# Minibinder variants against a PQQ-binding-like beta-propeller repeat protein

The target was a PQQ-binding-like beta-propeller repeat protein from Hyphomicrobium.

Target sequence: MCSYSSRRRTTSLPERHSSSERSGAVVAVGHAGSVLLLEVASGRILWERALTDLPAGSPCEGQPVAVRLVADTVVAACMGHVFALTLEDGSLIWQINRRGRGAGETTLATERD

Starting binder sequence: QRRLLEFTVRDGKLRPNLEMLASKSPSERRRTYREIRRAARHIIRIPGLPPSNEADVDFQLRADEAAQ

Computed backbone of the complex, before any changes:
Amino acid sequence: MCSYSSRRRTTSLPERHSSSERSGAVVAVGHAGSVLLLEVASGRILWERALTDLPAGSPCEGQPVAVRLVADTVVAACMGHVFALTLEDGSLIWQINRRGRGAGETTLATERD
Amino acid sequence: QRRLLEFTVRDGKLRPNLEMLASKSPSERRRTYREIRRAARHIIRIPGLPPSNEADVDFQLRADEAAQ
């Protein structure tokens, strides 16, 4: 049964209002191995992605996640791995696995783009 | 365009990214502080985040503003 799974490709309706209508501020939060995007005005969670569900992401469970917003991408770093997620729905675009087995805070330093 | 805010949670503490404010005008900075406070009020409702983070974020913003 996969008719209503959030990961399925939904039919393209003429009235898709959620694609890029974030006219107010949005906030990306890295917390406990997950990335959340919220609409600041309402507090509504627009999407949440657990890095533990991604390749090489299992060490991130419960761990701090550094986040940066670059254009329409959320770049998340955790446990030596970097994950690029779409701002629209948190889908994985690419990832980079760094050496870095073991606990450790991962930091991001992105200023361009 | 769209204003983009960032928070990281470390050791149960909510940390707004304030580095982006260094290049903002005073009025844009004040607006962004208001947005960060508003976001923090919503974020502390996420399970696993102590409510004390709202006051902690407010303190961090007041300290940043005073350092202007």

Nothing was measured in the lab: all structures and outcomes were a model's predictions.

## The paired strand and the second helix

The first step changed binder Thr8 to Phe, and predicted binding was reduced. Thr8 sat in the binder strand that paired with the target, only grazing target Gly30, Val65, Ala66 and Val67. The model could not place the variant reliably, perhaps because an aromatic ring needed more room than this site offered. The starting design remained the current lead.

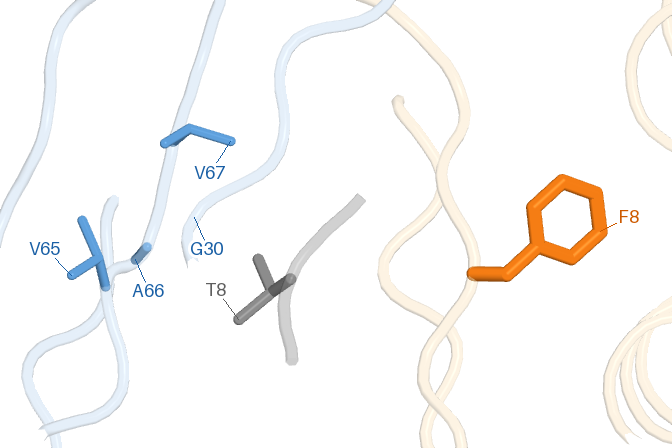
Binder Thr8 to Phe, overlaid on the earlier pose, with the old side chain in gray, the new one in orange and target Gly30, Val65, Ala66 and Val67 in blue. Here and below, any dashes link polar atoms that lie close in one sampled model; the text goes by what most predictions agree on, which may be fewer bonds.

Changing binder Glu6 to Gln together with Ile43 to Gln made the design less likely to bind, by the model. Glu6, in the strand, had formed a salt bridge with target Arg68 and a hydrogen bond to the backbone of target Leu69. Ile43, in the second helix, had rested against target Val27 and Val29. The variant's pose was uncertain, and either the lost charge or the lost hydrophobic surface could have been responsible.

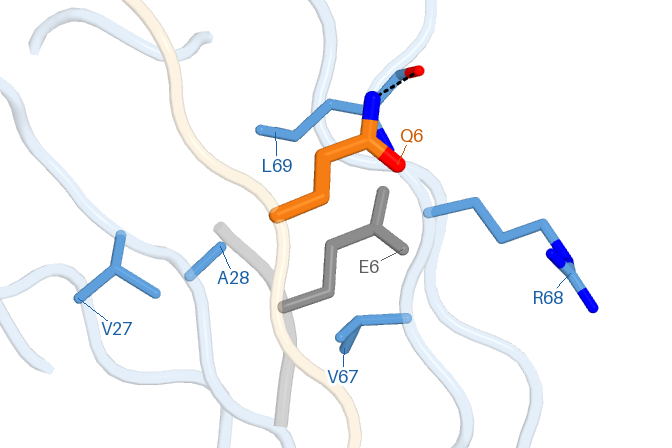
Binder Glu6 to Gln, with target Val67, Arg68 and Leu69.

The next step combined Arg41 to Glu and His42 to Phe in the binder's second helix, and predicted binding fell. Arg41 had no consistent partner, whereas His42 had hydrogen-bonded to the target backbone at Val40 and Gly43. No dependable pose emerged. A phenyl ring cannot make those bonds, although the charge reversal may also have contributed.

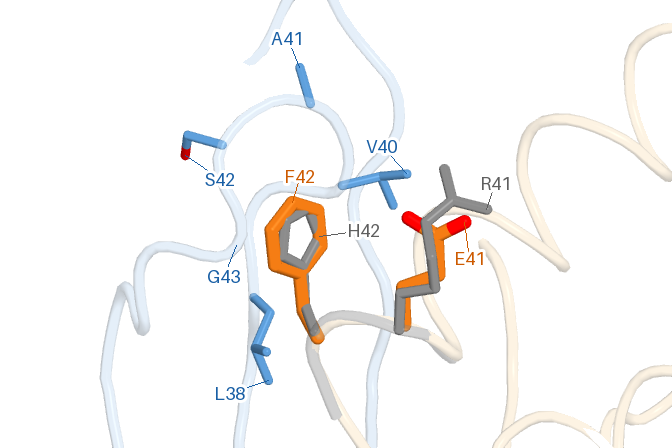
Binder Arg41 to Glu and His42 to Phe, overlaid on the earlier pose beside target Val40, Ala41, Ser42 and Gly43.

Binder His42 to Asn, made alone, reduced predicted binding and left the docking unresolved. Besides its hydrogen bonds, histidine had lain against target Ser42 and Gly43. Asparagine is polar but shorter, so this target loop may have favored a side chain with both a ring and hydrogen-bonding atoms.

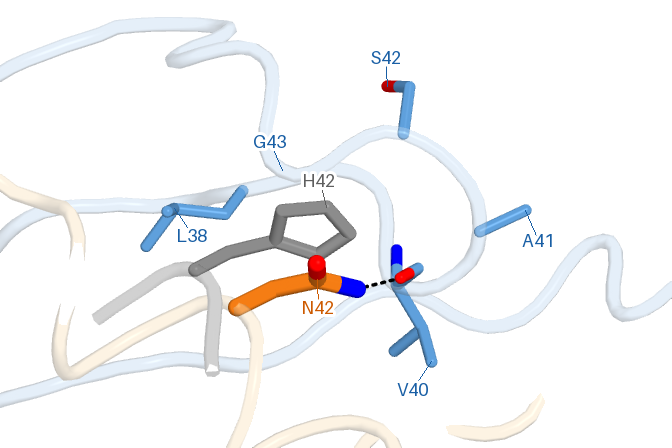
Binder His42 to Asn, with target Val40, Ser42 and Gly43.

With binder Leu5 changed to Met, the model rated binding less likely. Leu5 had made backbone hydrogen bonds with target Val26 and Ala28 while its side chain covered target Val27. The variant had no trustworthy pose. Since methionine is also hydrophobic, leucine's branched shape probably mattered.

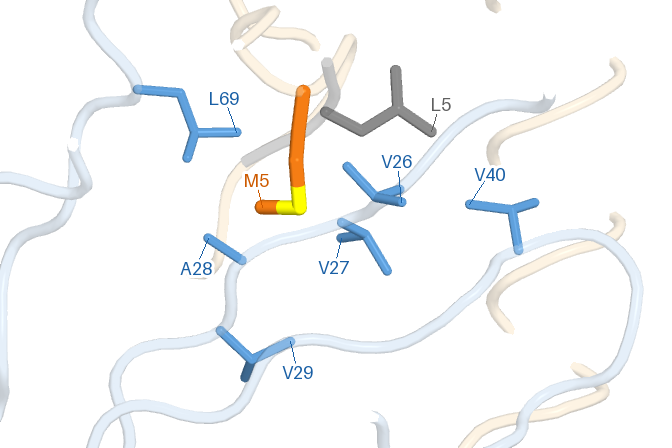
Binder Leu5 to Met, overlaid on the earlier pose beside target Val26, Val27 and Ala28.

Binder Thr8 to Tyr lowered predicted binding. Threonine's light contact with target Gly30 and Val65 through Val67 gave way to an uncertain placement of the binder. Both aromatic replacements had now fared poorly, which suggested that bulk was the difficulty, with or without a hydroxyl.

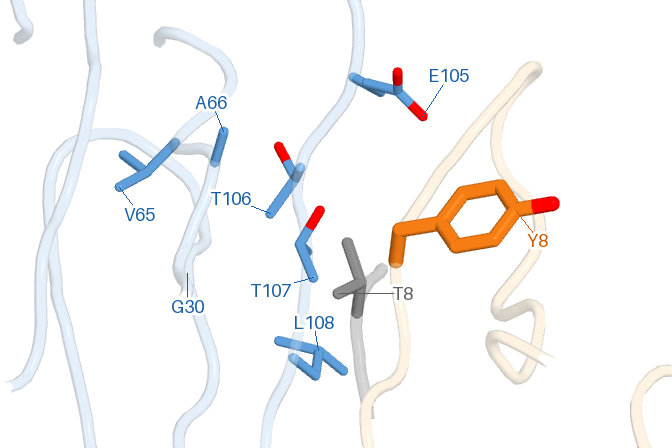
Binder Thr8 to Tyr, with target Gly30, Val65, Ala66 and Glu105 through Leu108.

## Around target His31 and Leu69

Predicted binding dropped when binder Leu49 was changed to Thr. From a loop after the second helix, leucine had leaned on target His31. The model found no convincing arrangement for the variant, whose shorter, more polar side chain may have covered that ring less well.

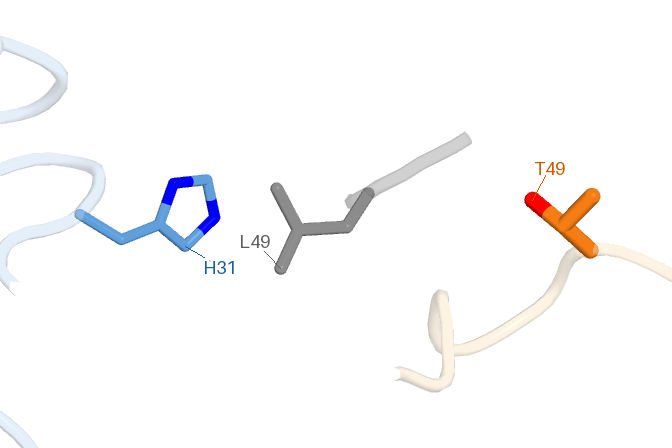
Binder Leu49 to Thr, overlaid on the earlier pose beside target His31.

Binder Leu4 to Glu, paired with Ala39 to Thr, reduced predicted binding. Leu4 had touched target Leu69 from the strand, and Ala39 had fitted against target Val27 and Val40 from the second helix. A charge beside leucine or a larger residue beside the valines could each have been costly, and there was no reliable pose to inspect. The starting design was still the current lead.

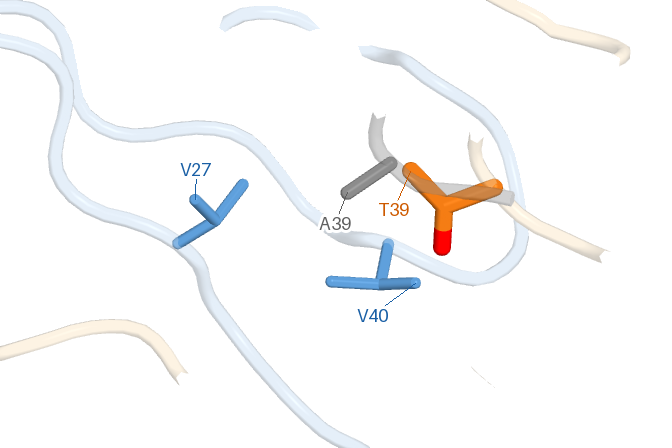
Binder Ala39 to Thr, overlaid on the earlier pose beside target Val27 and Val40.

Binder Leu4 to Phe greatly improved predicted binding. Where leucine had reached only target Leu69, phenylalanine also met target Val26 and Leu87. The larger ring probably filled this hydrophobic patch more completely, outweighing the loss of a hydrogen bond from binder Arg38 to the backbone of target Ala41. This variant became the current lead.

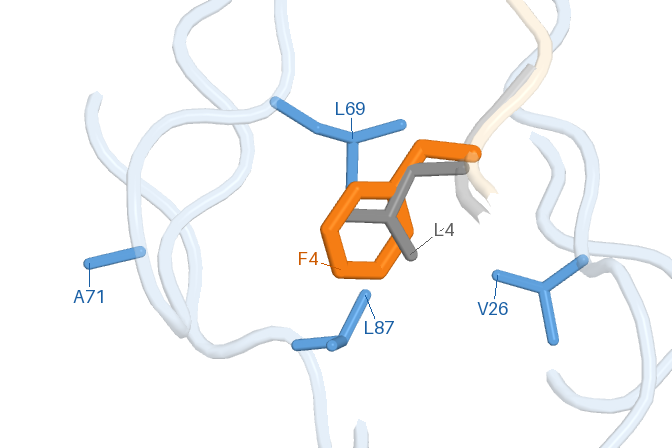
Binder Leu4 to Phe, with target Val26, Leu69, Ala71 and Leu87.

The next step changed binder Arg10 to Ala and Pro47 to Leu, making the design far more likely to bind, by the model. In the strand, alanine kept arginine's contact with target Pro64. In the second helix, leucine settled against target His31, which proline had only brushed, while binder Leu49 lost its contact there. Leucine may have offered better coverage and a more regular helix, but neither edit was tested alone. Both joined Phe4 in the current lead.

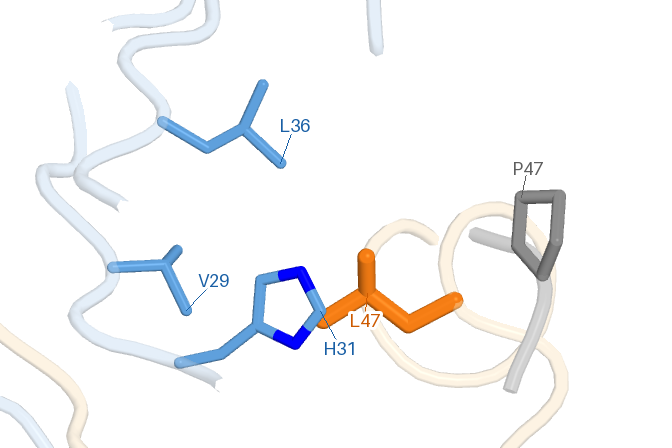
Binder Pro47 to Leu, with target Val29, His31 and Leu36.

## Target Arg68 and the strand from Val26 to His31

Binder Glu19 to Asp, together with Ile43 to Tyr, sharply reduced predicted binding. Glu19, in the first helix, had formed a salt bridge with target Arg68, and Ile43 had sat against target Val29. The variant could not be docked with confidence. Aspartate may have been too short for the bridge, or tyrosine too large for the space beside the target strand.

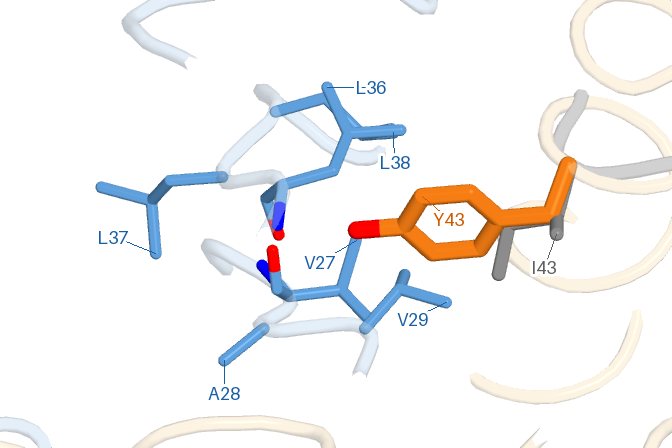
Binder Ile43 to Tyr, overlaid on the earlier pose beside target Val27, Val29, Leu36 and Leu38.

Changing binder Phe7 to Ile left predicted binding essentially unchanged. Isoleucine preserved the strand's backbone hydrogen bonds with target Ala28 and Gly30 and still touched target Val27, though no longer Val29. The salt bridge between binder Glu19 and target Arg68 also disappeared, suggesting that neither lost contact was essential. The current lead kept Phe7.

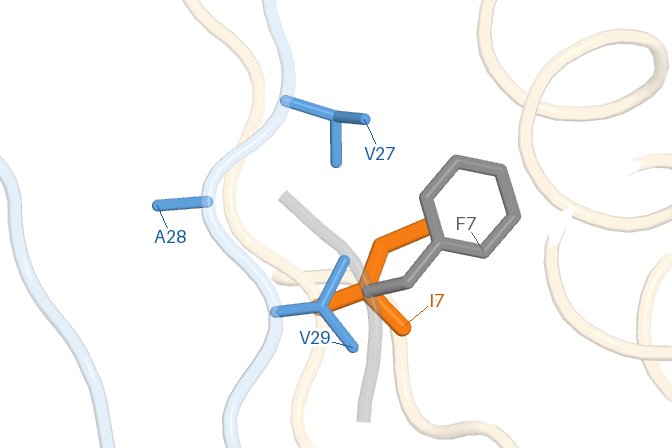
Binder Phe7 to Ile, with target Val27, Ala28 and Val29.

After binder Val9 to Gln, the model found the design about as likely to bind as the current lead. Glutamine gave up valine's contact with target His31 but retained the backbone hydrogen bond with target Gly30. This strand position seemed to contribute mainly through its backbone. The edit was not carried forward.

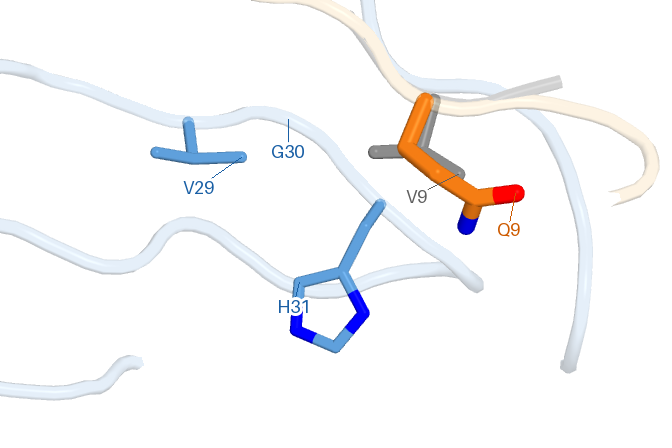
Binder Val9 to Gln, with target Val29, Gly30 and His31.

Binder Phe7 to Val with Leu47 to Ile made no appreciable difference to predicted binding. Val7 held the backbone pairing and the contact with target Val27 but did not reach target Val29. Ile47 met target His31 as leucine had. Both sites appeared to tolerate other hydrophobic shapes, and the current lead stayed as it was.

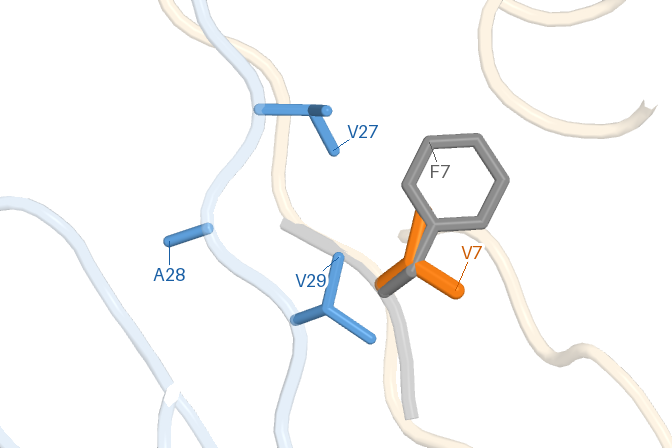
Binder Phe7 to Val, with target Val27, Ala28 and Val29.

Binder Leu5 to Lys made the design much less likely to bind, by the model. Lysine kept the backbone hydrogen bonds with target Val26 and Ala28 and the contact with target Val27, and binder Ile43 gained a contact with target Leu38. The contacts therefore did not explain the drop. As with methionine, an unbranched chain may have fitted poorly, here with the added cost of a charge in hydrophobic surroundings.

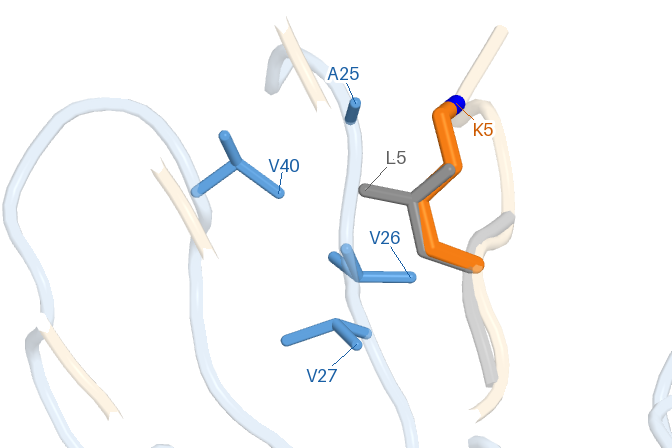
Binder Leu5 to Lys, with target Ala25, Val26, Val27 and Val40.

Combining binder Thr8 to Phe with Ala39 to Glu greatly reduced predicted binding. Thr8 had skimmed target Gly30 and Pro64 through Val67, while Ala39 had nestled against target Val27 and Val40. The variant's placement was uncertain. Phe8 had already been unfavorable alone in the starting design, and a larger, charged residue beside the valines may have added to the penalty. Neither edit was kept.

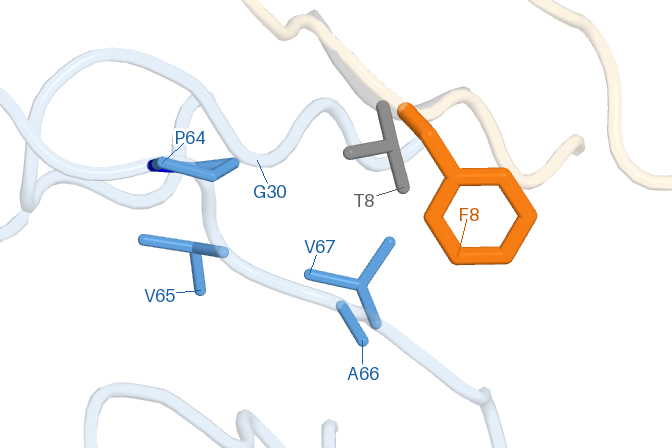
Binder Thr8 to Phe, overlaid on the earlier pose beside target Gly30 and Pro64 through Val67.

## The whole interface

The best design overall carried Leu4 to Phe, Arg10 to Ala and Pro47 to Leu. Its predicted binding was greatly improved over the start, and its interface was modelled with confidence.

Final binder sequence: QRRFLEFTVADGKLRPNLEMLASKSPSERRRTYREIRRAARHIIRILGLPPSNEADVDFQLRADEAAQ

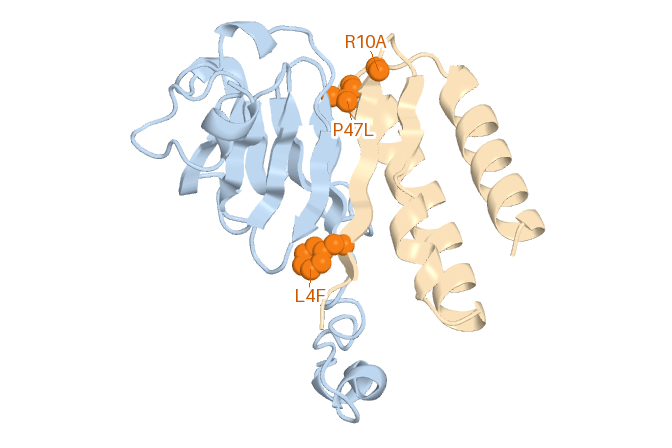
The final complex, with the target in pale blue, the binder in pale orange and the side chains that differ from the start as orange spheres.

The predictions favored a binder strand paired with target Val26, Ala28 and Gly30 through the backbone of binder positions 3, 5, 7 and 9. On that strand, they preferred Phe4 against target Val26, Leu69 and Leu87, and the branched Leu5 against target Val27. Binder position 7 accepted smaller hydrophobic residues, position 9 accepted glutamine, and alanine sufficed at position 10. Binder Glu6 stayed beside target Arg68 and Leu69, though it was never edited alone.

On the binder's second helix, the model favored His42 for hydrogen bonding to the target backbone at Val40 and Gly43. Paired edits pointed less firmly to a small Ala39, an aliphatic Ile43 and leucine or isoleucine at position 47, against target His31.

By these predictions, the edits to avoid were aromatic rings at binder position 8, methionine or lysine at 5, asparagine at 42 and, at least in the starting design, threonine at 49. Negative charge at binder positions 4 and 39, both facing hydrophobic target residues, also looked unfavorable, although each was tried only alongside another edit.